Binder design against an MPN domain-containing protein from Flavobacteriaceae

This site posed the problem of covering a hydrophobic patch with a charged rim. Phenylalanine, leucine and isoleucine side chains lay on helices beside lysine, arginine and aspartate, so a binder had to bury nonpolar surface without stranding the neighbouring charges. The starting point was a minibinder of 67 residues.

Target sequence: METNATTHDLMRPYEVTLHYKRPLFNTMKKISSSRDSSHLLKEFINPNILDVKEFFWTIFLSRANCVLGIATIGCGDVTGVMVNIREIFQLTLLFHATHIIVAHNHPSGKLTPSEKDQKITRKLQRGVALFDVKLLDHLILTSESYYSFSDNGIL

Starting binder sequence: SIRLRLVLDGEVVLDNPDFARDDSAAAARRLAAFFARRLESPALEPGDAVILTLDDGEEITVKKQPN

Folding the sequences together gives this model.
């Protein structure tokens, strides 16, 4: 009789090794502006990757805009937008987040959002709204600066 | 368990086979009502949908109606 019931359980628990150690943020880190978000992300991100290739990050926030965690969602070698969106929704539920901020970098240094960037932002906003979660902002990061969708009136 | 699929712009953007452990018909109806209310939000577009699949294969589709 096959009694090997552990294969399912073991494969799931250690797949979520996210960087969200609360002591690194001195118990509480609060976001109140796009500049706060940019600063937090640039402290988290290795600056040497910003000119190399595209990465996506999500900041998970409580209702009081305190940081629950940050995750790297994907990079240029991950196939399809659907994979990135799926991870964002799943992690939002796991963190019990009520607000999120997303970000990606442009290795070229351009701060202008593409049409694709705008479409994924609307899709994320629509999707998280179904779970009573608000997408507060989408940041584009370069090594020199950042662009905020919210500051520019498109979020 | 109840499987949840989220459909935006005709594309499945979330597929969680273990979304809810309680897979009773009553639990599925409560989830459907929860999402039906959220789909009324003006941020959602006609055709946006949530599909709930029970263990017996029954599907409940909750769809944003046109207009």

All structures and effects described here came from computation, and none from experiment.

In the starting model, the binder's Leu6, Val13, Leu14, Phe19, Phe35, Leu39 and Leu44 covered a patch formed by the target's Ile85, Phe89, Leu93, Leu130 and Phe131. At the rim, binder Asp9, Glu45 and Asp48 formed salt bridges with target Arg126, binder Glu11 with target Lys123, and binder Arg38 with target Asp132. This sequence was the first reference, meaning the best design so far, on which each new design was built and against which it was judged. All substitutions were in the binder.

The first design carried Pro17Glu and Glu45Asn, and its interface was plausibly as stable as before. Loop position 17 made no steady contact with either side chain. Glu45 had packed and formed a salt bridge with the target's Arg126, which the neutral Asn45 only grazed. That bridge seemed dispensable, perhaps because Asp9 and Asp48 still paired with the arginine. The reference was unchanged.

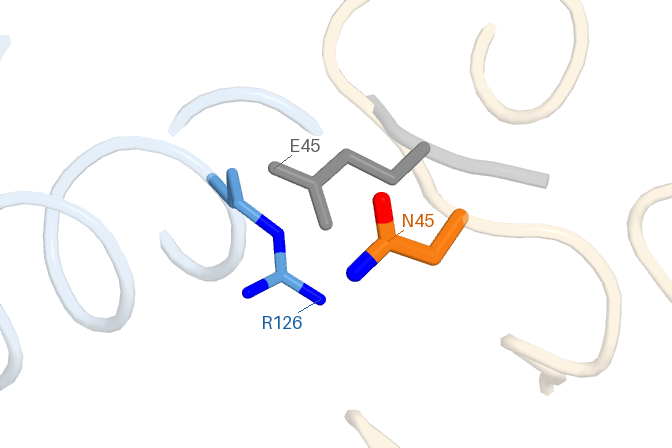
Glu45Asn beside target Arg126, with the old side chain in gray, the new one in orange and target residues in blue. In every panel, a dashed line is a polar contact in that particular model; a bond that most other predictions lack is treated as absent in the text.

In silico, Asp9Leu with Glu45Ala lowered affinity for the target. Both loop residues had formed salt bridges with the target's Arg126, and the variant could not be placed with confidence. Since losing the charge at 45 had been tolerated, the cost may have come from Asp9, or from removing two of the arginine's partners at once.

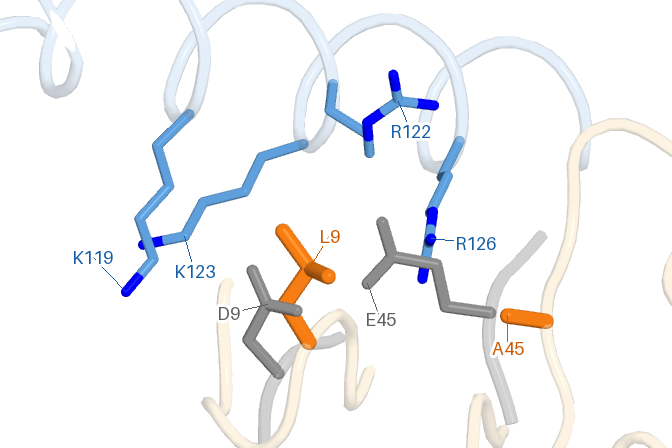
Asp9Leu and Glu45Ala near target Lys119, Arg122, Lys123 and Arg126.

Where Glu11Phe and Phe19Glu were made, predicted affinity slipped. Glu11, on the second strand, had touched the target's Met82 and paired with its Lys123, while Phe19, in a loop, had rested on its Leu93 and Phe131. No reliable pose emerged, but the exchange presumably mismatched both places, offering a ring to a charge and a charge to a hydrophobic surface.

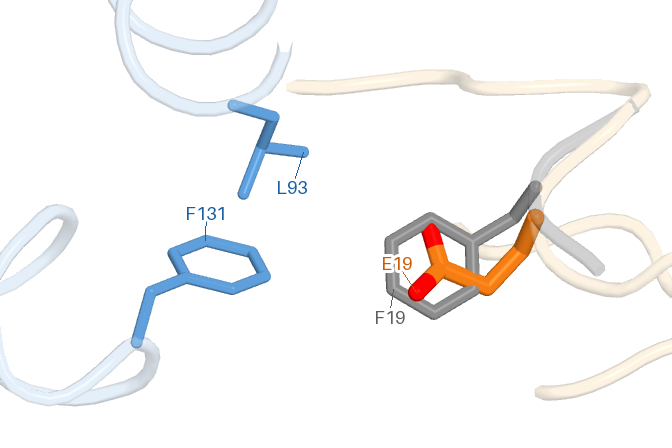
Phe19Glu laid onto the earlier pose, near target Leu93 and Phe131.

The modelled effect of Asp9Tyr and Asp18Gln on binding was detrimental. Asp18 had no steady contact to lose, whereas tyrosine could not reproduce the salt bridge from Asp9 to the target's Arg126. That made position 9 the likelier cause, although the binding geometry was left uncertain.

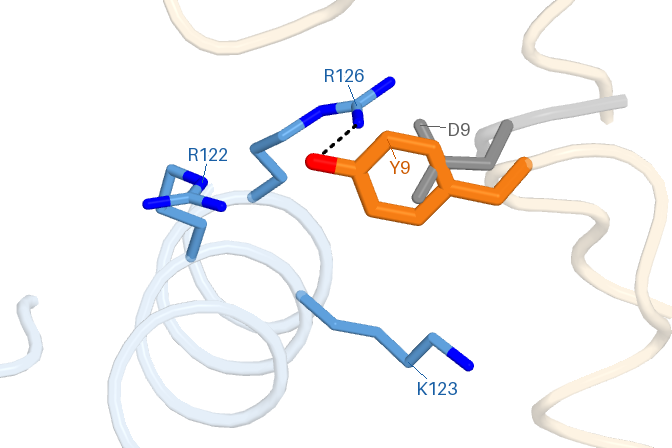
Asp9Tyr near target Arg122, Lys123 and Arg126.

The interface after Asp9Pro and Asp18Asn was plausibly less stable. The same two loop positions lost their charges, and again no dependable pose was found. Proline might have strained the loop, but the loss of a carboxylate facing the target's Arg126 was the simpler explanation, since it applied to leucine and tyrosine too.

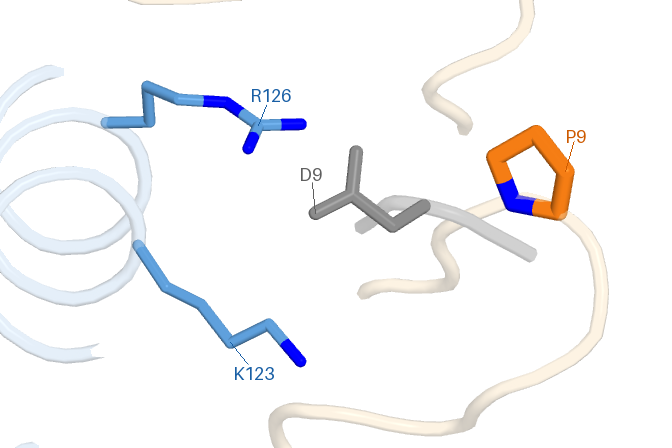
Asp9Pro laid onto the earlier pose, near target Lys123 and Arg126.

Asp9Val with Leu14Glu was expected to lower affinity. Besides removing the same salt bridge, this design put an acid on the second strand where leucine had packed against the target's Phe89 and Phe131. Burying a charge against aromatic rings is costly, but with an uncertain pose the two effects could not be separated. The starting sequence remained the reference.

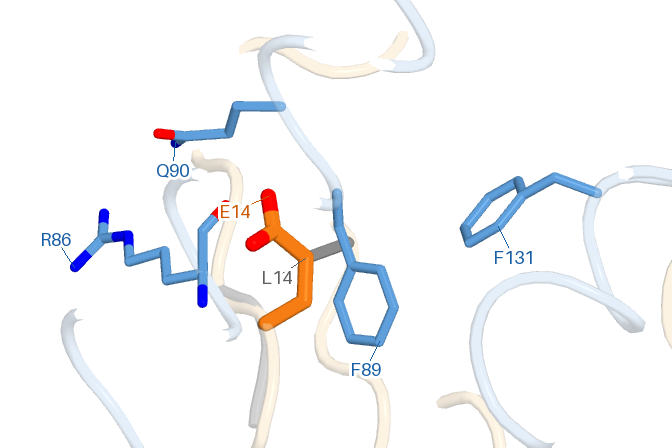
Leu14Glu laid onto the earlier pose, near target Arg86, Phe89, Gln90 and Phe131.

With Ala43Glu and Leu44Tyr, predicted affinity climbed sharply. In this loop, Ala43 had scarcely reached the target's Arg126, whereas Glu43 packed against it. Tyr44 kept the leucine's packing on target Arg126 and Leu130 and added a hydrogen bond to the backbone of Arg126. Elsewhere, binder Leu4 gained contact with target Phe131, while Leu6, Glu11 and Glu45 each lost some packing. An acid near the arginine and a polar anchor at the edge of the patch could both have helped. This design became the reference.

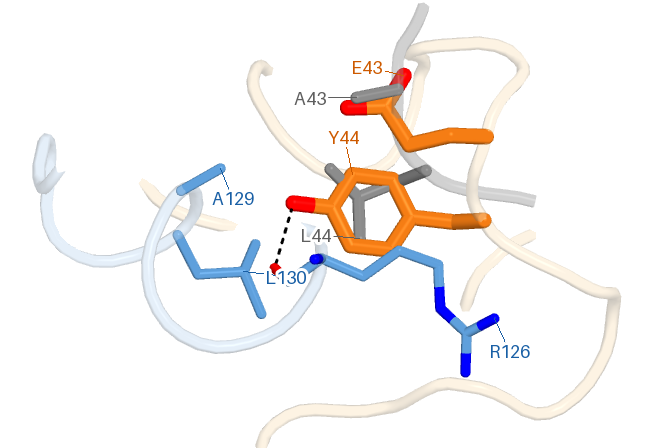
Leu44Tyr and Ala43Glu near target Arg126, Ala129 and Leu130.

The computed effect of Val12Trp and Asn16Trp on binding was unfavorable. Both lay on the second strand. Val12 had made a backbone hydrogen bond to the target's Arg86, but Trp12 merely brushed its Met82. Trp16 packed on target Phe89 and Gln90, where Asn16 had only skimmed Leu93. The binder shifted, and its Val13 left target Phe89, suggesting that the large rings won their contacts by displacing a strand that already fitted.

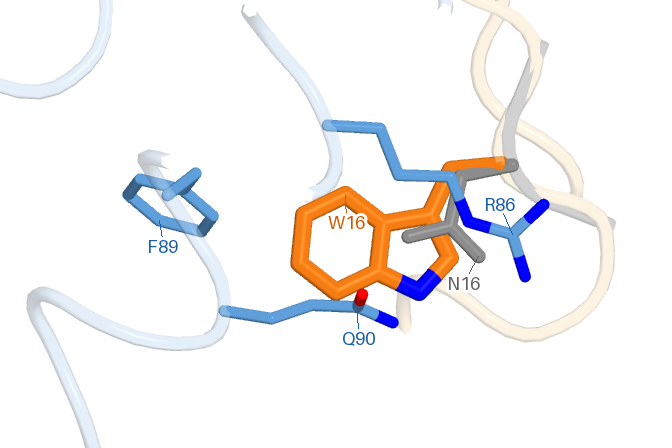
Asn16Trp near target Arg86, Phe89 and Gln90, with the old binder laid onto the new pose.

The interface after Asn16Gln and Tyr44Gln was plausibly more stable. Gln16 lay only lightly against the target's Gln90 and Leu93. Gln44 preserved the hydrogen bond to the backbone of target Arg126 and the packing on Arg126 and Leu130, so neither required a ring. Binder Asp9 gained packing and a salt bridge with target Lys123, Leu6 moved from target Leu130 to Phe89, and Glu43 no longer packed on Arg126. The gain may have come from this resettling, as the substituted residues' own contacts changed little. This design became the reference, retaining Glu43.

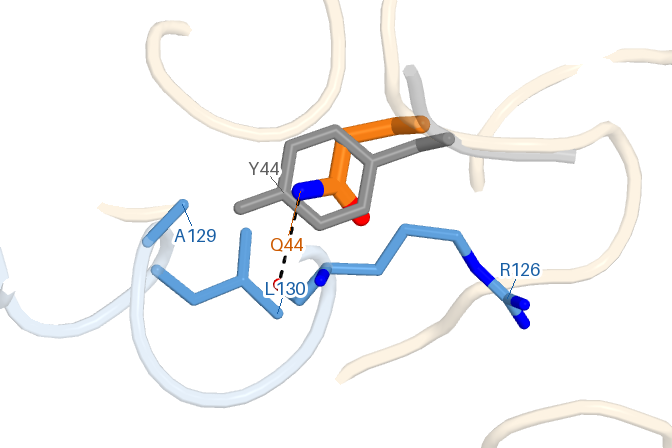
Tyr44Gln near target Arg126, Ala129 and Leu130, with the old binder laid onto the new pose.

In silico, Leu14Tyr with Phe35Tyr greatly lowered affinity. Tyr14 kept the leucine's contacts with the target's Phe89, Gln90 and Phe131 and also reached Leu93. Tyr35, on the first helix, held target Phe131 but lost Leu130. Binder Asp9 came away from target Lys123, and binder Phe19 from Phe131. The hydroxyl groups were probably hard to accommodate in so nonpolar a region, whatever extra surface was covered.

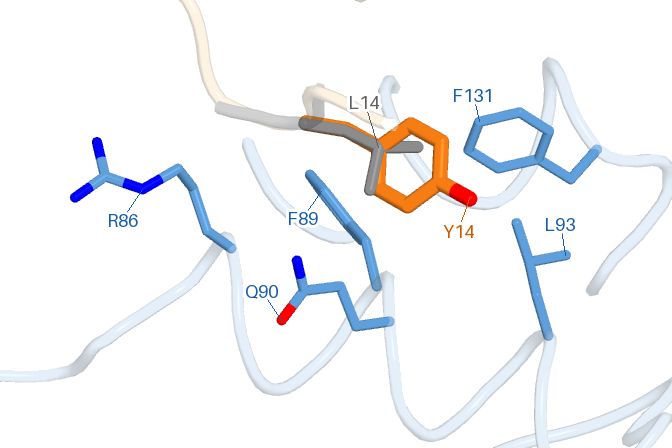
Leu14Tyr near target Arg86, Phe89, Gln90, Leu93 and Phe131.

Where Arg38Ala and Gln44Leu were made, predicted affinity fell steeply. Both positions still packed on the target's Leu130. However, Ala38 on the first helix gave up the salt bridge to target Asp132, and Leu44 gave up the hydrogen bond to the backbone of Arg126. Packing alone apparently could not replace these polar links, though their separate worth was unresolved.

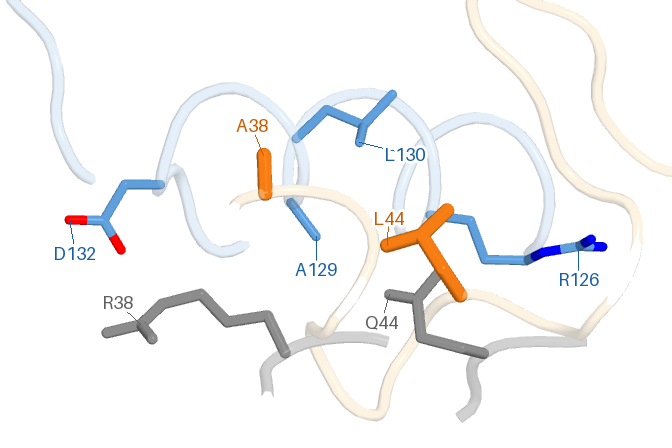
Gln44Leu and Arg38Ala near target Arg126, Ala129, Leu130 and Asp132.

The modelled effect of Phe34Tyr and Asp48Glu on binding was detrimental. Helix position 34 stayed marginal, adding a faint touch on the target's Phe131 to those on Leu130 and Asp132. Glu48, on the third strand, kept the salt bridge to target Arg126, while binder Leu6 moved from target Phe89 to Leu130. These contacts did not clearly explain the loss.

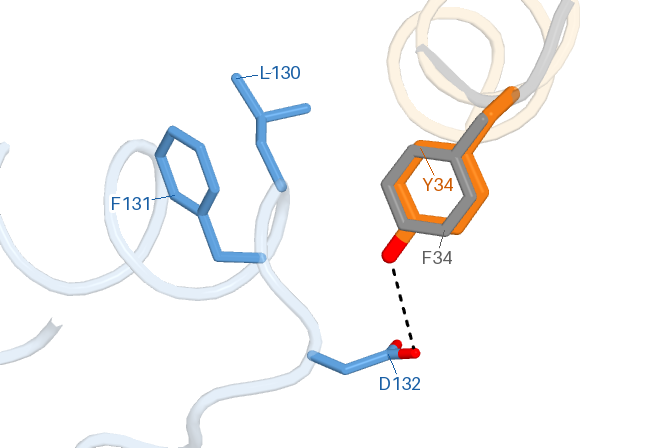
Phe34Tyr near target Leu130, Phe131 and Asp132, with the old binder laid onto the new pose.

The interface after Leu6Asn and Asp48His was plausibly far less stable. Leu6, on the first strand, had packed on the target's Phe89, and Asp48 had paired with its Arg126. The model gave no trustworthy pose, but an amide is a poor substitute for leucine against a ring, and histidine offers arginine no negative charge.

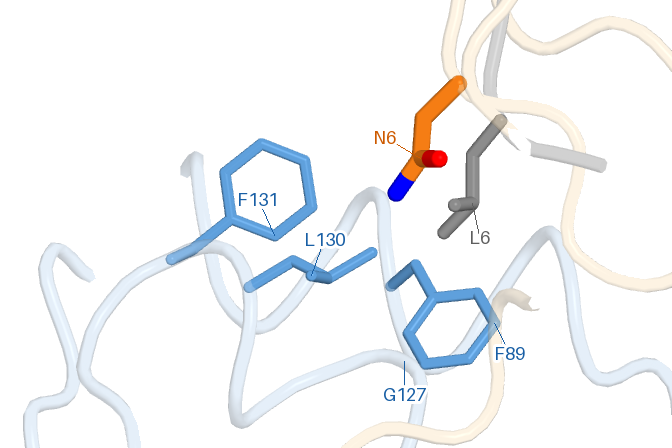
Leu6Asn laid onto the earlier pose, near target Phe89, Gly127, Leu130 and Phe131.

Gln16Leu with Gln44Pro was expected to reduce affinity greatly. Leu16 remained as peripheral as the glutamine. Pro44 lost the backbone hydrogen bond and hardly met the target's Arg126 and Leu130. Binder Glu43 picked up packing on target Gln125 and Ala129, evidently without making up the difference. The contacts pointed to position 44, where proline could neither donate a hydrogen bond nor reach as far.

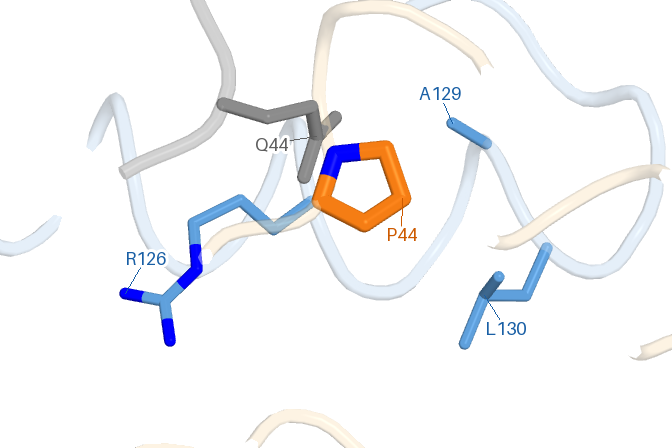
Gln44Pro near target Arg126, Ala129 and Leu130.

With Val13Pro and Leu14Lys, predicted affinity dropped heavily. Val13 had covered the target's Ile85 and Phe89, and Leu14 its Phe89, Gln90 and Phe131. The variant's placement was uncertain. Proline may have disrupted the strand, and lysine, like glutamate before it, would have brought a charge onto the aromatic patch.

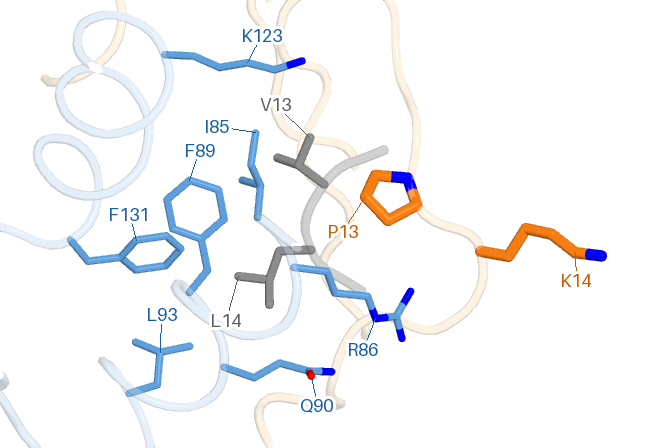
Leu14Lys and Val13Pro laid onto the earlier pose, near target Ile85, Phe89, Gln90 and Phe131.

The computed effect of Phe35Tyr and Asp48Asn on binding was strongly detrimental. Phe35 had packed on the target's Leu130 and Phe131, and Asp48 had formed a salt bridge with its Arg126. Each substitution nearly preserved shape, yet no convincing pose remained, which suggested that the added hydroxyl, the missing charge or both were poorly tolerated.

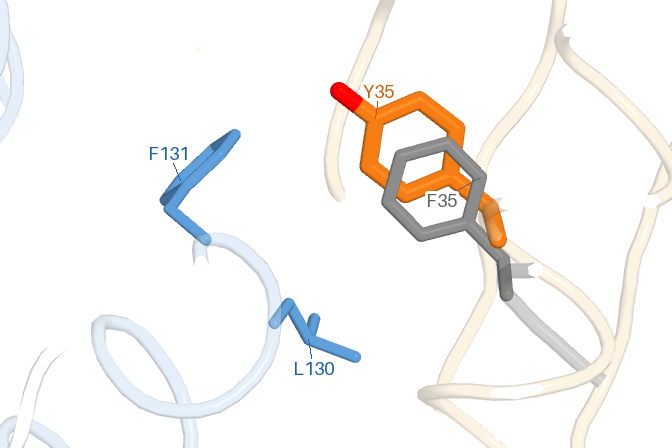
Phe35Tyr near target Leu130 and Phe131.

The interface after Val13Ile and Leu14Val was plausibly much less stable. Ile13 kept the target's Ile85 but lost Phe89, while the shorter Val14 kept Phe89 but lost Gln90 and Phe131. Binder Leu8 also left target Phe89. Both new residues were hydrophobic and suited to a strand, so side-chain length and branching seemed to matter here as well.

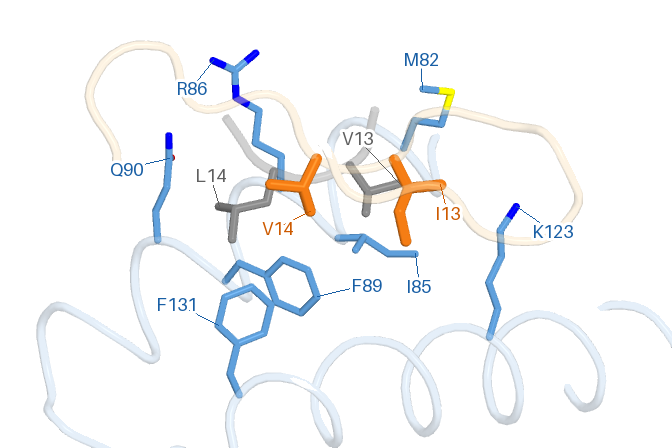
Val13Ile and Leu14Val near target Ile85, Phe89, Gln90 and Phe131.

In silico, Val13Ala with Phe35Tyr lowered affinity. Ala13 still touched the target's Phe89 but no longer reached Ile85. Tyr35 held target Leu130 and lost Phe131, and binder Glu11 lost its salt bridge with target Lys123. In both of its resolved poses, Tyr35 thus met only one of the two residues that phenylalanine had spanned.

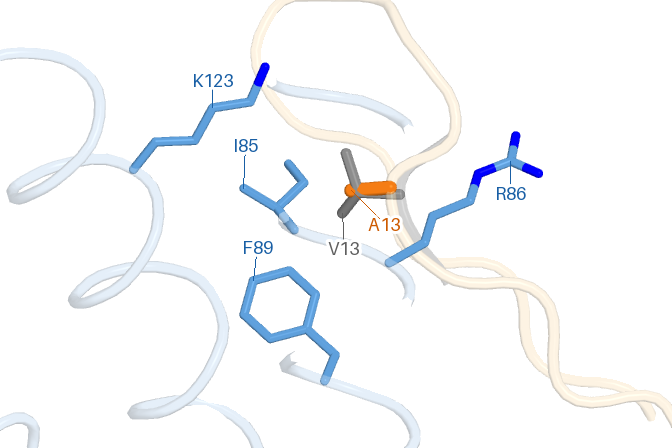
Val13Ala near target Ile85, Arg86, Phe89 and Lys123.

Where Leu8Asn and Asp9Tyr were made, predicted affinity fell sharply. Leu8, on the first strand, had packed on the target's Phe89 and Lys123, and Asp9 had formed salt bridges with both Lys123 and Arg126. The pose could not be established, but the pair presumably removed nonpolar cover and charge pairing together.

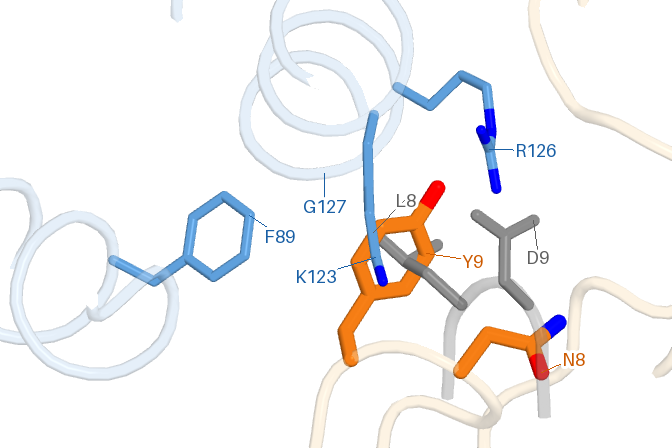
Asp9Tyr and Leu8Asn laid onto the earlier pose, near target Phe89, Lys123, Arg126 and Gly127.

The best design overall was the reference carrying Asn16Gln, Ala43Glu and Leu44Gln relative to the start. It was predicted to bind far better than the starting sequence, and its interface was modelled with confidence.

Final binder sequence: SIRLRLVLDGEVVLDQPDFARDDSAAAARRLAAFFARRLESPEQEPGDAVILTLDDGEEITVKKQPN

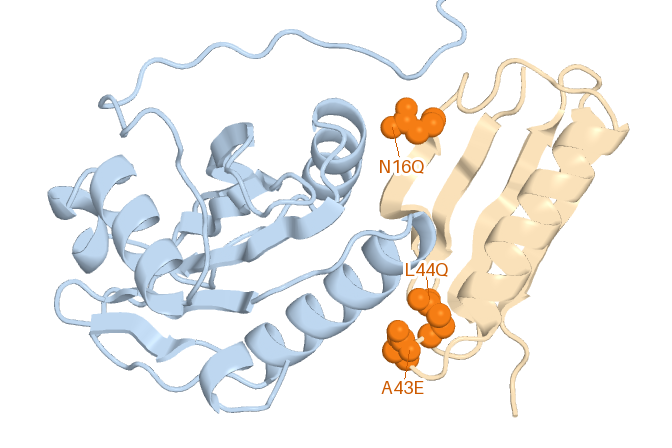
The final complex, with the target in pale blue, the binder in pale orange and the side chains that differ from the start as orange spheres.

Because substitutions came in pairs, the preferences of single positions remained inferences. The predictions favored a closely fitted nonpolar centre, with binder Leu4, Leu6, Leu8, Val13, Leu14, Phe19, Phe35 and Leu39 covering the target's Ile85, Phe89, Leu130 and Phe131. At the rim they favored acids at binder positions 9, 11 and 48 facing target Lys123 and Arg126, and arginine at 38 facing Asp132. Glu43 belonged to an improved design, while the charge at 45 appeared optional. Position 44 did best with a side chain, glutamine or tyrosine, that could pack on target Leu130 while hydrogen bonding to the backbone of Arg126. The predictions argued against removing the acid at 9 or 48, placing charges, amides or hydroxyls on the hydrophobic patch, reshaping residues 13 and 14, crowding the second strand with tryptophan, and putting proline at 44.